# Substitutions in a nanobody against a methyl-accepting chemotaxis protein

The surface this nanobody covers is a helical face of a methyl-accepting chemotaxis protein from Acidimicrobiia, where acidic and basic side chains lie among nonpolar patches. Every structure and binding outcome here comes from computation, with nothing measured experimentally.

Target, possibly a single domain of the protein: MQTPEARCSELSSMAATVDDLMRRVSGMAEESAGTDDDRVATGTRGSVSVSQELYETERSLAEAARRLITVSDALRR

Starting nanobody: EVQLVESGGGVVQPGGSLRLSCVASRISISSSLMAWYRQTPGNQRDWLATISSSGKTTYADSVKGRFTVSRDNAKNTVYLQMNSLRPEDTALYYCRDFGDGYWGQGTLVTVSS

The two are predicted to dock like this:
């Protein structure tokens, strides 16, 4: 069983990994935004904006990072 | 040697505003998740706000709408704008770097009449 310090350190590392994903997702969103290829069909009549979906993904990752930090800080007690 | 240095703390009246800065040296924080914490005597550090390397922010409920975290990667600096300050905001304020796990030394904020 990991020590509280080891679990705290691992959770902090995971938050940093999530942050790296956020940066990569944001970069892809910026590259797609405003281009003709930004809208992609999702079926017969639907479509999505790649940049918009990636920005929404980034928002979700930000909350995940916050929750990881919350648990890491709780274990530091 | 890597350092995070907080500044901008001071004494302010309730309802006032302060802007804190956290300047990094010997590391670039442009690719790092950064956070602000505060601590009162005898208590653990409380998380306040986080800003991702892409600029996305999250806030503790106690400071939402009053505090704003921002970053200026060209200056290797993270900021905390604190508005509508209350006596319970009196604390030592720290910034934290999650990339390499560094903490600053803190800057004191006192909110009192």
């Amino acid at each position: 069983m990991q020590t509280p310090e080891a679990r705290c350190s691992e959770l902090s590392s995971m938050a940093a990994t999530v942050d790296d994903l956020m940066r990569r997702v944001s970069g892809m969103a910026e590259e797609s935004a405003g281009t003709d290829d930004d809208r992609v069909a999702t079926g017969t009549r639907g479509s999505v904006s790649v940049s918009q979906e990636l920005y929404e993904t980034e928002r979700s990752l930000a909350e995940a990072a916050r929750r990881l930090i919350t648990v890491s800080d709780a274990l530091r007690r | 040697e890597v350092q995070l240095v907080e500044s901008g703390g001071g004494v302010v009246q309730p309802g006032g505003s302060l802007r804190l800065s956290c300047v990094a040296s010997r590391i670039s924080i442009s690719s790092s998740l950064m956070a602000w914490y505060r601590q009162t005597p005898g208590n653990q550090r409380d998380w306040l706000a986080t800003i991702s390397s892409s600029g996305k922010t999250t806030y503790a409920d106690s400071v939402k709408g009053r505090f704003t975290v921002s970053r200026d990667n060209a200056k290797n600096t993270v900021y905390l704008q604190m508005n509508s300050l209350r006596p319970e905001d009196t604390a030592l304020y720290y910034c934290r770097d999650f990339g390499d796990g560094y903490w600053g030394q803190g800057t004191l904020v006192t909110v009192s009449s």

Residues are numbered sequentially along each chain, without an antibody numbering scheme. All substitutions are in the binder, and each round builds on, and is compared with, the best design so far.

## Round 1: S54->D and K56->R

In the binder's CDR2 loop, S54 hydrogen-bonds to target E58, while K56 rests against target M22 and E58. Computed binding goes down with the pair, and the starting design stays.

The variant has no reliable pose from which to read contacts. Aspartate may be repelled by E58, though the bulkier arginine could also contribute.

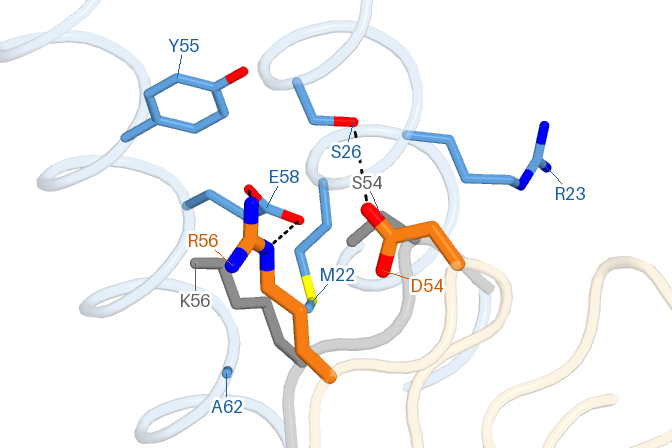
S54->D and K56->R near target M22 and E58, with old side chains in gray, new ones in orange and target residues in blue. In every panel, a dashed line is a polar contact in that particular model; a bond that most other predictions lack is treated as absent in the text.

## Round 2: G99->K and G101->N

Neither of these CDR3 glycines makes a lasting contact with the target. The variant is predicted to bind much more tightly, and both substitutions are carried forward.

K99 only grazes target A16, and N101 finds no steady partner, so the contacts do not explain the gain. Replacing flexible glycines may steady the loop, but neither substitution can be credited alone.

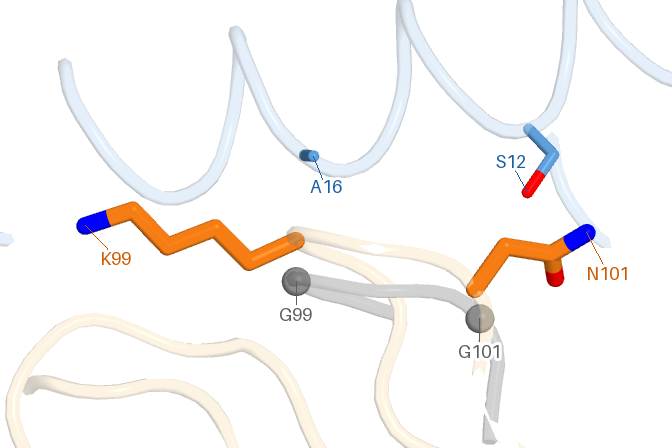
G99->K and G101->N with target S12 and A16.

## Round 3: S53->G

S53 in CDR2 hydrogen-bonds to target D19 and R23 through its side chain, and to D19 through its backbone. Glycine here is computed to be strongly unfavorable, so serine stays.

The model no longer places the binder with confidence. Because this substitution comes alone, it suggests that the serine side chain helps anchor the loop against these oppositely charged residues.

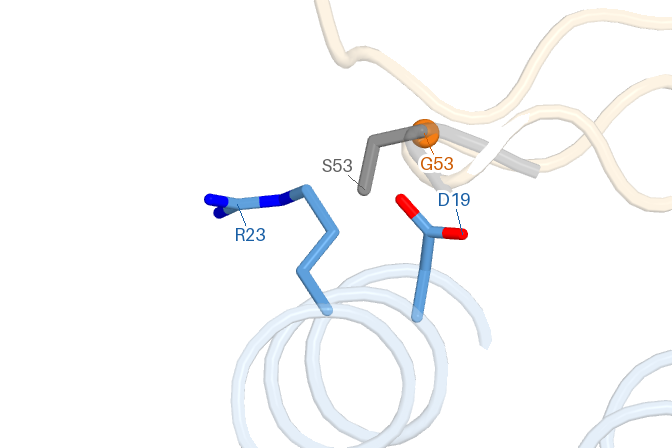
S53->G with target D19 and R23.

## Round 4: S31->Y, S32->G and S53->Y

In CDR1, the backbone of S31 hydrogen-bonds to target R23, and S32 brushes target D19. S53 bonds to both of those target residues. Computed binding falls steeply, and all three substitutions are dropped.

No dependable pose emerges. Tyrosine has a hydroxyl, but holds it at the far end of a ring, probably too far out to stand in for S53. The CDR1 changes may add to the loss.

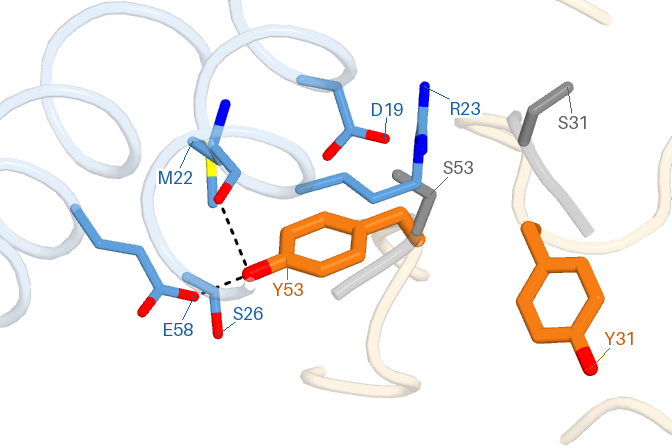
S31->Y and S53->Y near target D19, M22 and R23.

## Round 5: L33->I

L33 in CDR1 lies against target A15 and D19, with a backbone hydrogen bond to D19. The isoleucine variant is predicted to bind far more weakly and is set aside.

Its placement on the target is uncertain. Isoleucine has the same atoms as leucine but branches closer to the backbone, so this site seems to depend on shape as well as hydrophobicity.

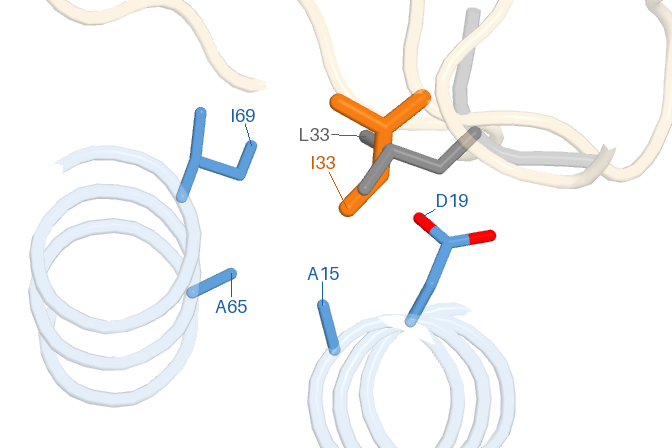
L33->I with target A15, D19, A65 and I69.

## Round 6: S30->E and L33->K

S30 in CDR1 makes only glancing contact with target R23, while L33 covers target A15 and D19. Together the substitutions are computed to be highly unfavorable, and neither is kept.

On paper, the new charges complement R23 and D19, yet no trustworthy complex forms in the model. Losing leucine's fit may be enough to account for this, although the glutamate's share is unknown.

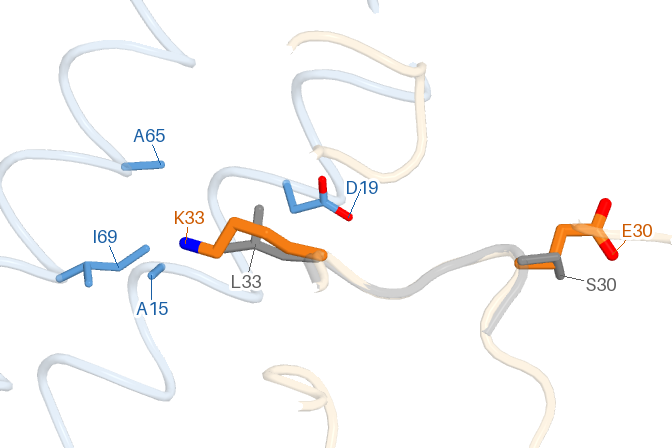
S30->E and L33->K, overlaid on the earlier design's pose, near target A15 and D19.

## Round 7: K56->I

Binder K56 lies across target M22 and E58. With isoleucine in its place, computed binding goes up, and this becomes the best design so far.

I56 keeps those contacts and also reaches target A62. Although E58 is acidic, the lysine was modelled as packing there without a salt bridge. A branched nonpolar side chain probably suits the methionine and alanine better, and costs less to remove from water.

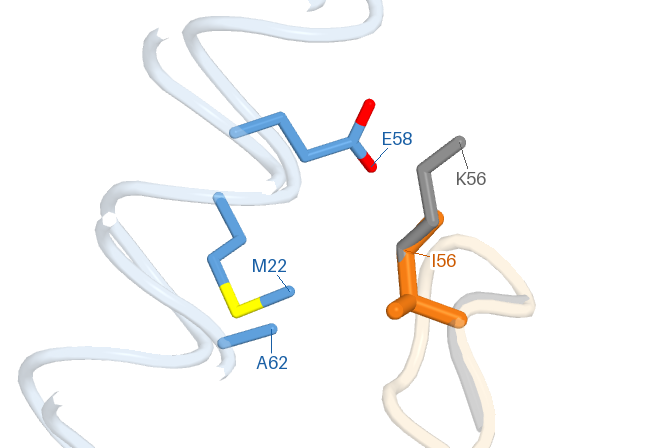
K56->I with target M22, E58 and A62.

## Round 8: S31->G, L33->F and S53->A

These binder residues all meet the same target helix: S31 at R23, L33 at A15 and D19, and S53 at D19 and R23. The combination is predicted to bind much more weakly and is discarded.

The pose is too uncertain to interpret. Alanine lacks the hydroxyl of S53, and phenylalanine may crowd the leucine's site, but the effects cannot be separated.

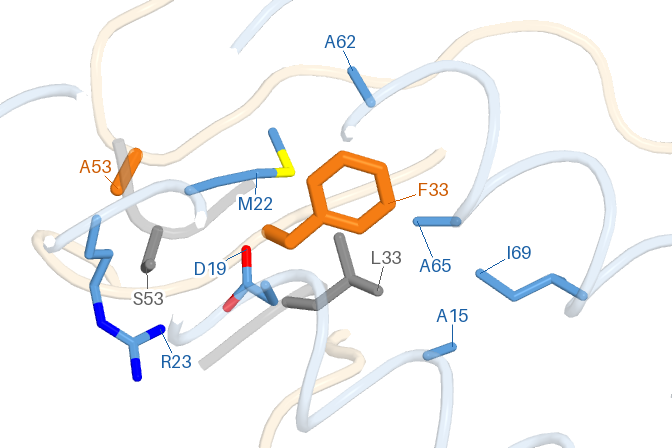
L33->F and S53->A near target A15, D19 and R23.

## Round 9: S31->I, S54->T and I56->V

Binder S31 meets target R23 through its backbone, S54 bonds to target E58, and I56 sits on target M22, E58 and A62. This set is computed to be favorable, and all three substitutions are carried forward.

I31 retains the backbone bond and adds packing against R23. T54 still bonds to E58 while nestling against target M22, R23 and S26, and V56 keeps the isoleucine's partners. Elsewhere, binder S53 now packs against R23, and K99 forms a salt bridge with target D20. The gain plausibly comes from adding nonpolar contact while preserving hydrogen bonds, though no one substitution is isolated.

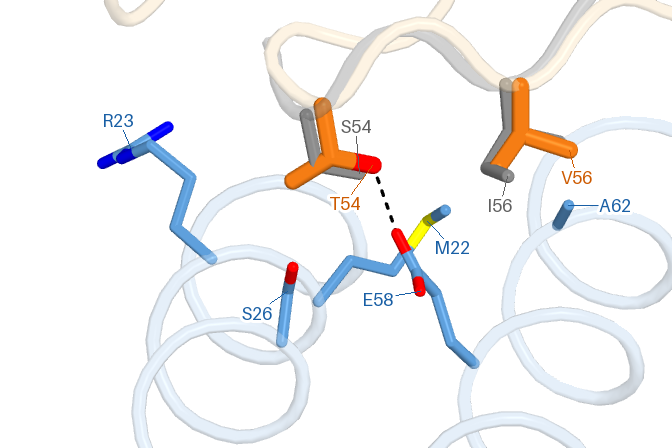
S54->T and I56->V near target M22, S26, E58 and A62.

## Round 10: L33->R

Binder L33 still sits against target A15 and D19. Arginine sends computed binding sharply down, so leucine remains.

The variant yields no credible pose. Whatever attraction D19 offers a positive charge, it apparently cannot make up for putting a long polar side chain where leucine fits.

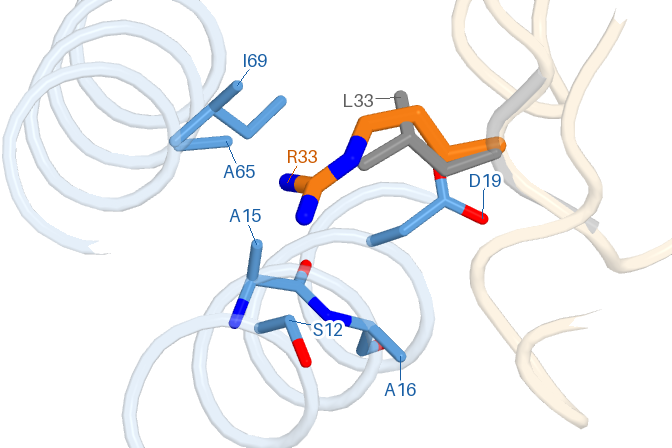
L33->R, overlaid on the earlier design's pose, near target A15 and D19.

## Round 11: S30->N, L33->G and R96->L

Binder S30 skims target R23, and L33 contacts target A15 and D19. In CDR3, R96 forms a salt bridge with target D73, close to the like charge of target R76. The variant is predicted to bind far more weakly and is not kept.

The binder's position becomes uncertain. Glycine removes the leucine's packing, and L96 cannot form the salt bridge; either could matter.

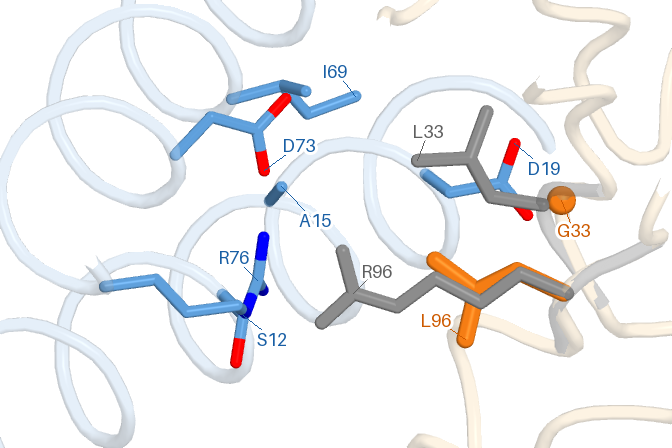
L33->G and R96->L, overlaid on the earlier design's pose, near target A15, D19 and D73.

## Round 12: I31->R, T54->G and R96->L

Binder I31 lies on target R23, T54 spans target M22, R23, S26 and E58, and R96 pairs with target D73. Computed binding drops heavily, leaving the best design so far in place.

R31 still packs against R23 but brings positive charges together. G54 and L96 have no steady target contacts, and the salt bridge from binder K99 to target D20 disappears. Binder W47 gains contact with target I69, which seems small compensation for losses spread over all three loops.

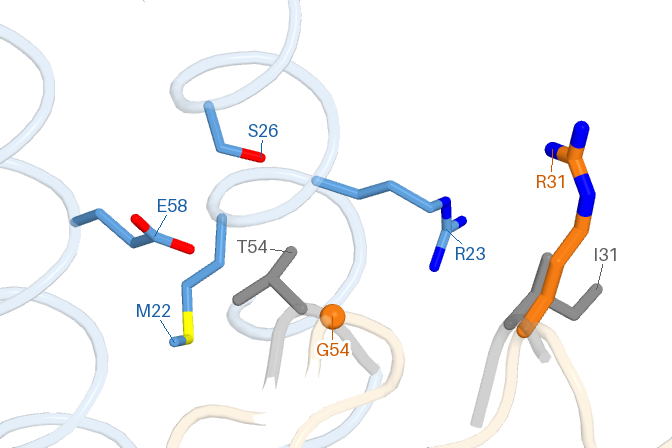
I31->R and T54->G with target M22, R23, S26 and E58.

## Round 13: S32->E and R96->D

Binder S32 lightly touches target D19 and R23, while R96 is paired with target D73. The two acidic substitutions are computed to be very unfavorable and are left behind.

No convincing pose results. D96 might attract target R76, but it would face D73 with a like charge, and E32 could similarly repel D19.

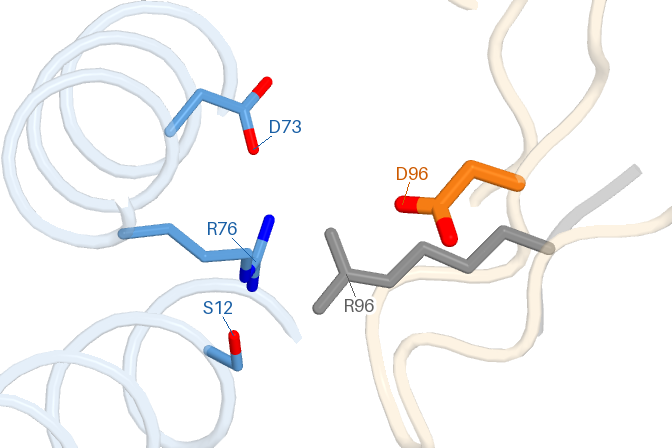
R96->D with target S12, D73 and R76.

## Round 14: I31->D, V56->L and K99->L

Binder I31 contacts target R23, and V56 covers target M22, E58 and A62. K99 pairs with target D20 while sitting near the positive R23. This variant is predicted to bind more weakly, so it is dropped.

D31 gains a salt bridge with R23, L56 extends to target R59, and binder R96 hydrogen-bonds to target S12. However, L99 merely brushes target A16, giving up the D20 bridge. Binder T54 also loses its packing on target S26, as does F98 on S12. These losses may outweigh the new contacts.

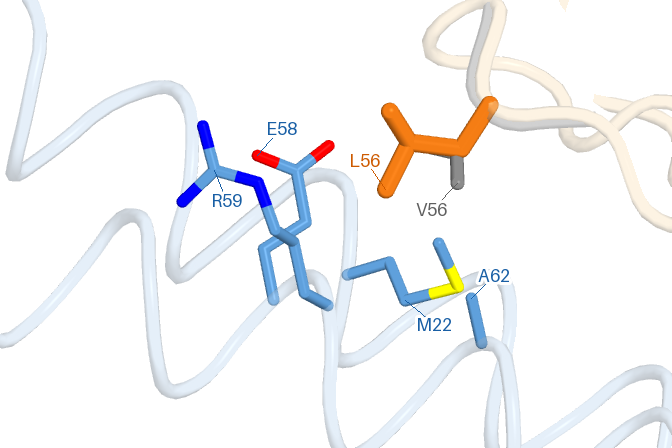
V56->L with target M22, E58, R59 and A62.

## Round 15: S30->T, L33->G and T54->I

Binder S30 is at the fringe of target R23, and L33 rests on target A15 and D19. T54 combines packing with a hydrogen bond to target E58. Computed binding declines greatly, and none of the substitutions is retained.

The model cannot settle on a pose. Removing the leucine side chain is a likely cause, and I54 also lacks a hydroxyl for E58.

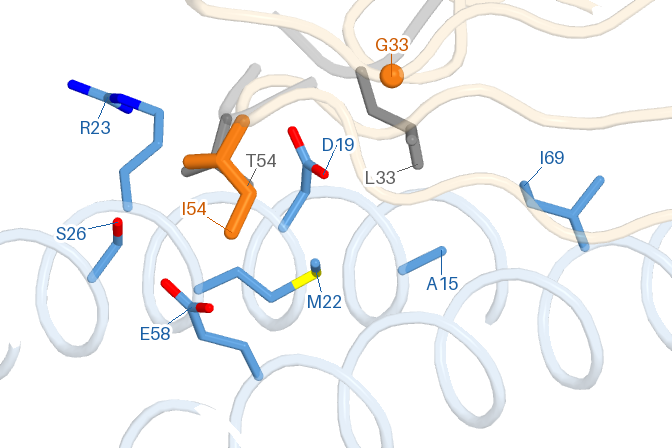
L33->G and T54->I near target A15, D19, M22 and E58.

## Round 16: T50->S and S53->N

T50 in CDR2 has only marginal contact with target I69, while S53 hydrogen-bonds to target D19 and R23. The pair is computed to be markedly unfavorable and is discarded.

S50 remains marginal. N53 hydrogen-bonds to both the side chain and backbone of D19 and packs against D19 and R23, but no longer bonds to R23. Binder R45 also ends up near the like-charged target R76. The contacts only partly explain so large a loss; asparagine may be too big to reproduce serine's geometry, and S50 may contribute.

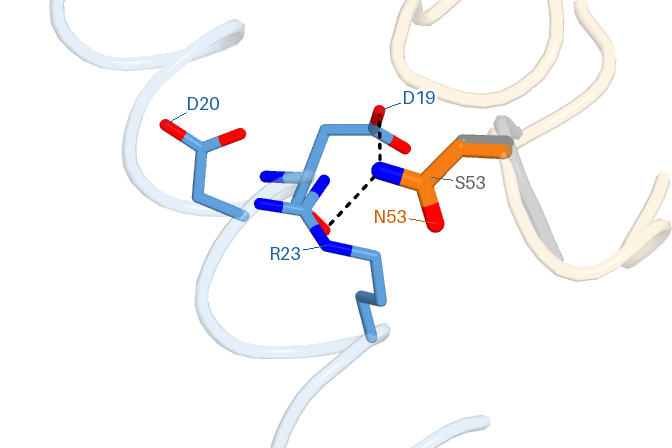
S53->N with target D19, D20 and R23.

## Round 17: S28->T and V56->I

S28 in CDR1 has no persistent target contact, and binder V56 lies on target M22, E58 and A62. Computed binding is essentially unchanged, so the best design so far stands.

T28 also stays clear of the target, while I56 adds contact with target R59. Valine appears to cover the useful part of this patch already.

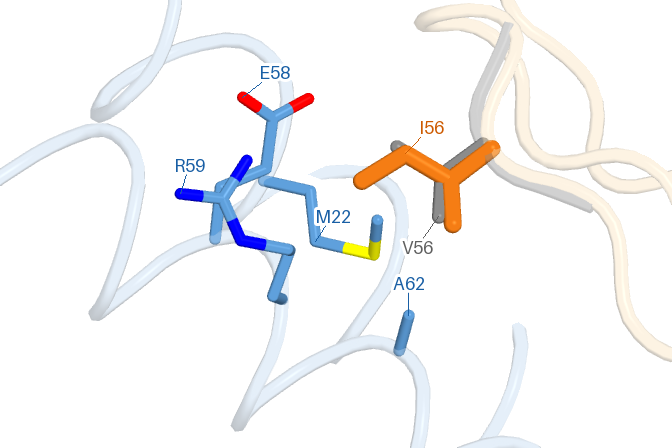
V56->I with target M22, E58, R59 and A62.

## What this target wants from a binder

The best design overall comes from round 9 and carries S31->I, S54->T, K56->V, G99->K and G101->N relative to the start. Its interface is modelled with confidence, and it is predicted to bind much more tightly than the starting nanobody.

Final nanobody: EVQLVESGGGVVQPGGSLRLSCVASRISISISLMAWYRQTPGNQRDWLATISSTGVTTYADSVKGRFTVSRDNAKNTVYLQMNSLRPEDTALYYCRDFKDNYWGQGTLVTVSS

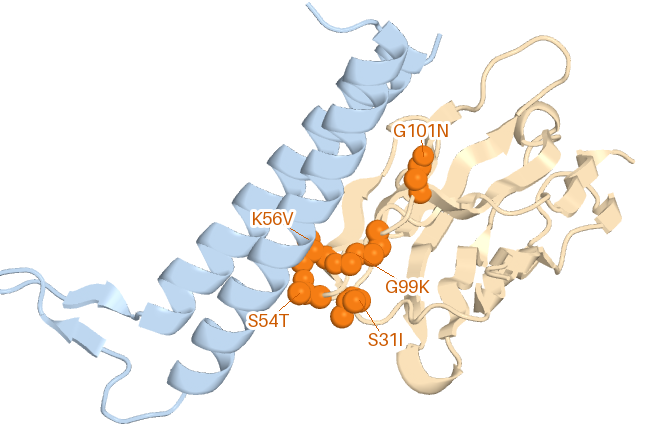
The whole final complex, with the target in pale blue, the binder in pale orange and side chains that differ from the start as orange spheres.

The predictions favor leucine at binder position 33, against target A15 and D19, and serine at 53, bonding to target D19 and R23. Every variant that replaces either is predicted to bind far more weakly, even with a change as mild as leucine to isoleucine.

Around target M22, they favor compact nonpolar packing: valine or isoleucine at binder position 56, and threonine at 54, whose hydroxyl also serves target E58. Isoleucine at 31 packs against target R23, although the evidence for I31 and T54 comes only from combined substitutions.

In CDR3, the favored design has positive side chains at 96 and 99, facing target D73 and D20, along with N101, whose role is unresolved. Binder F98 packs against target S12 and I69. Framework residues Y37, W47 and W103 meet target D73, R66 and R76 respectively, but these and F98 are never varied.

The predictions argue against reshaping positions 33 and 53, stripping side chains from the interface, or placing acidic residues beside target E58 and D73. They also give little support to adding a charge simply because an opposite one is nearby, especially when it displaces a side chain that already fits.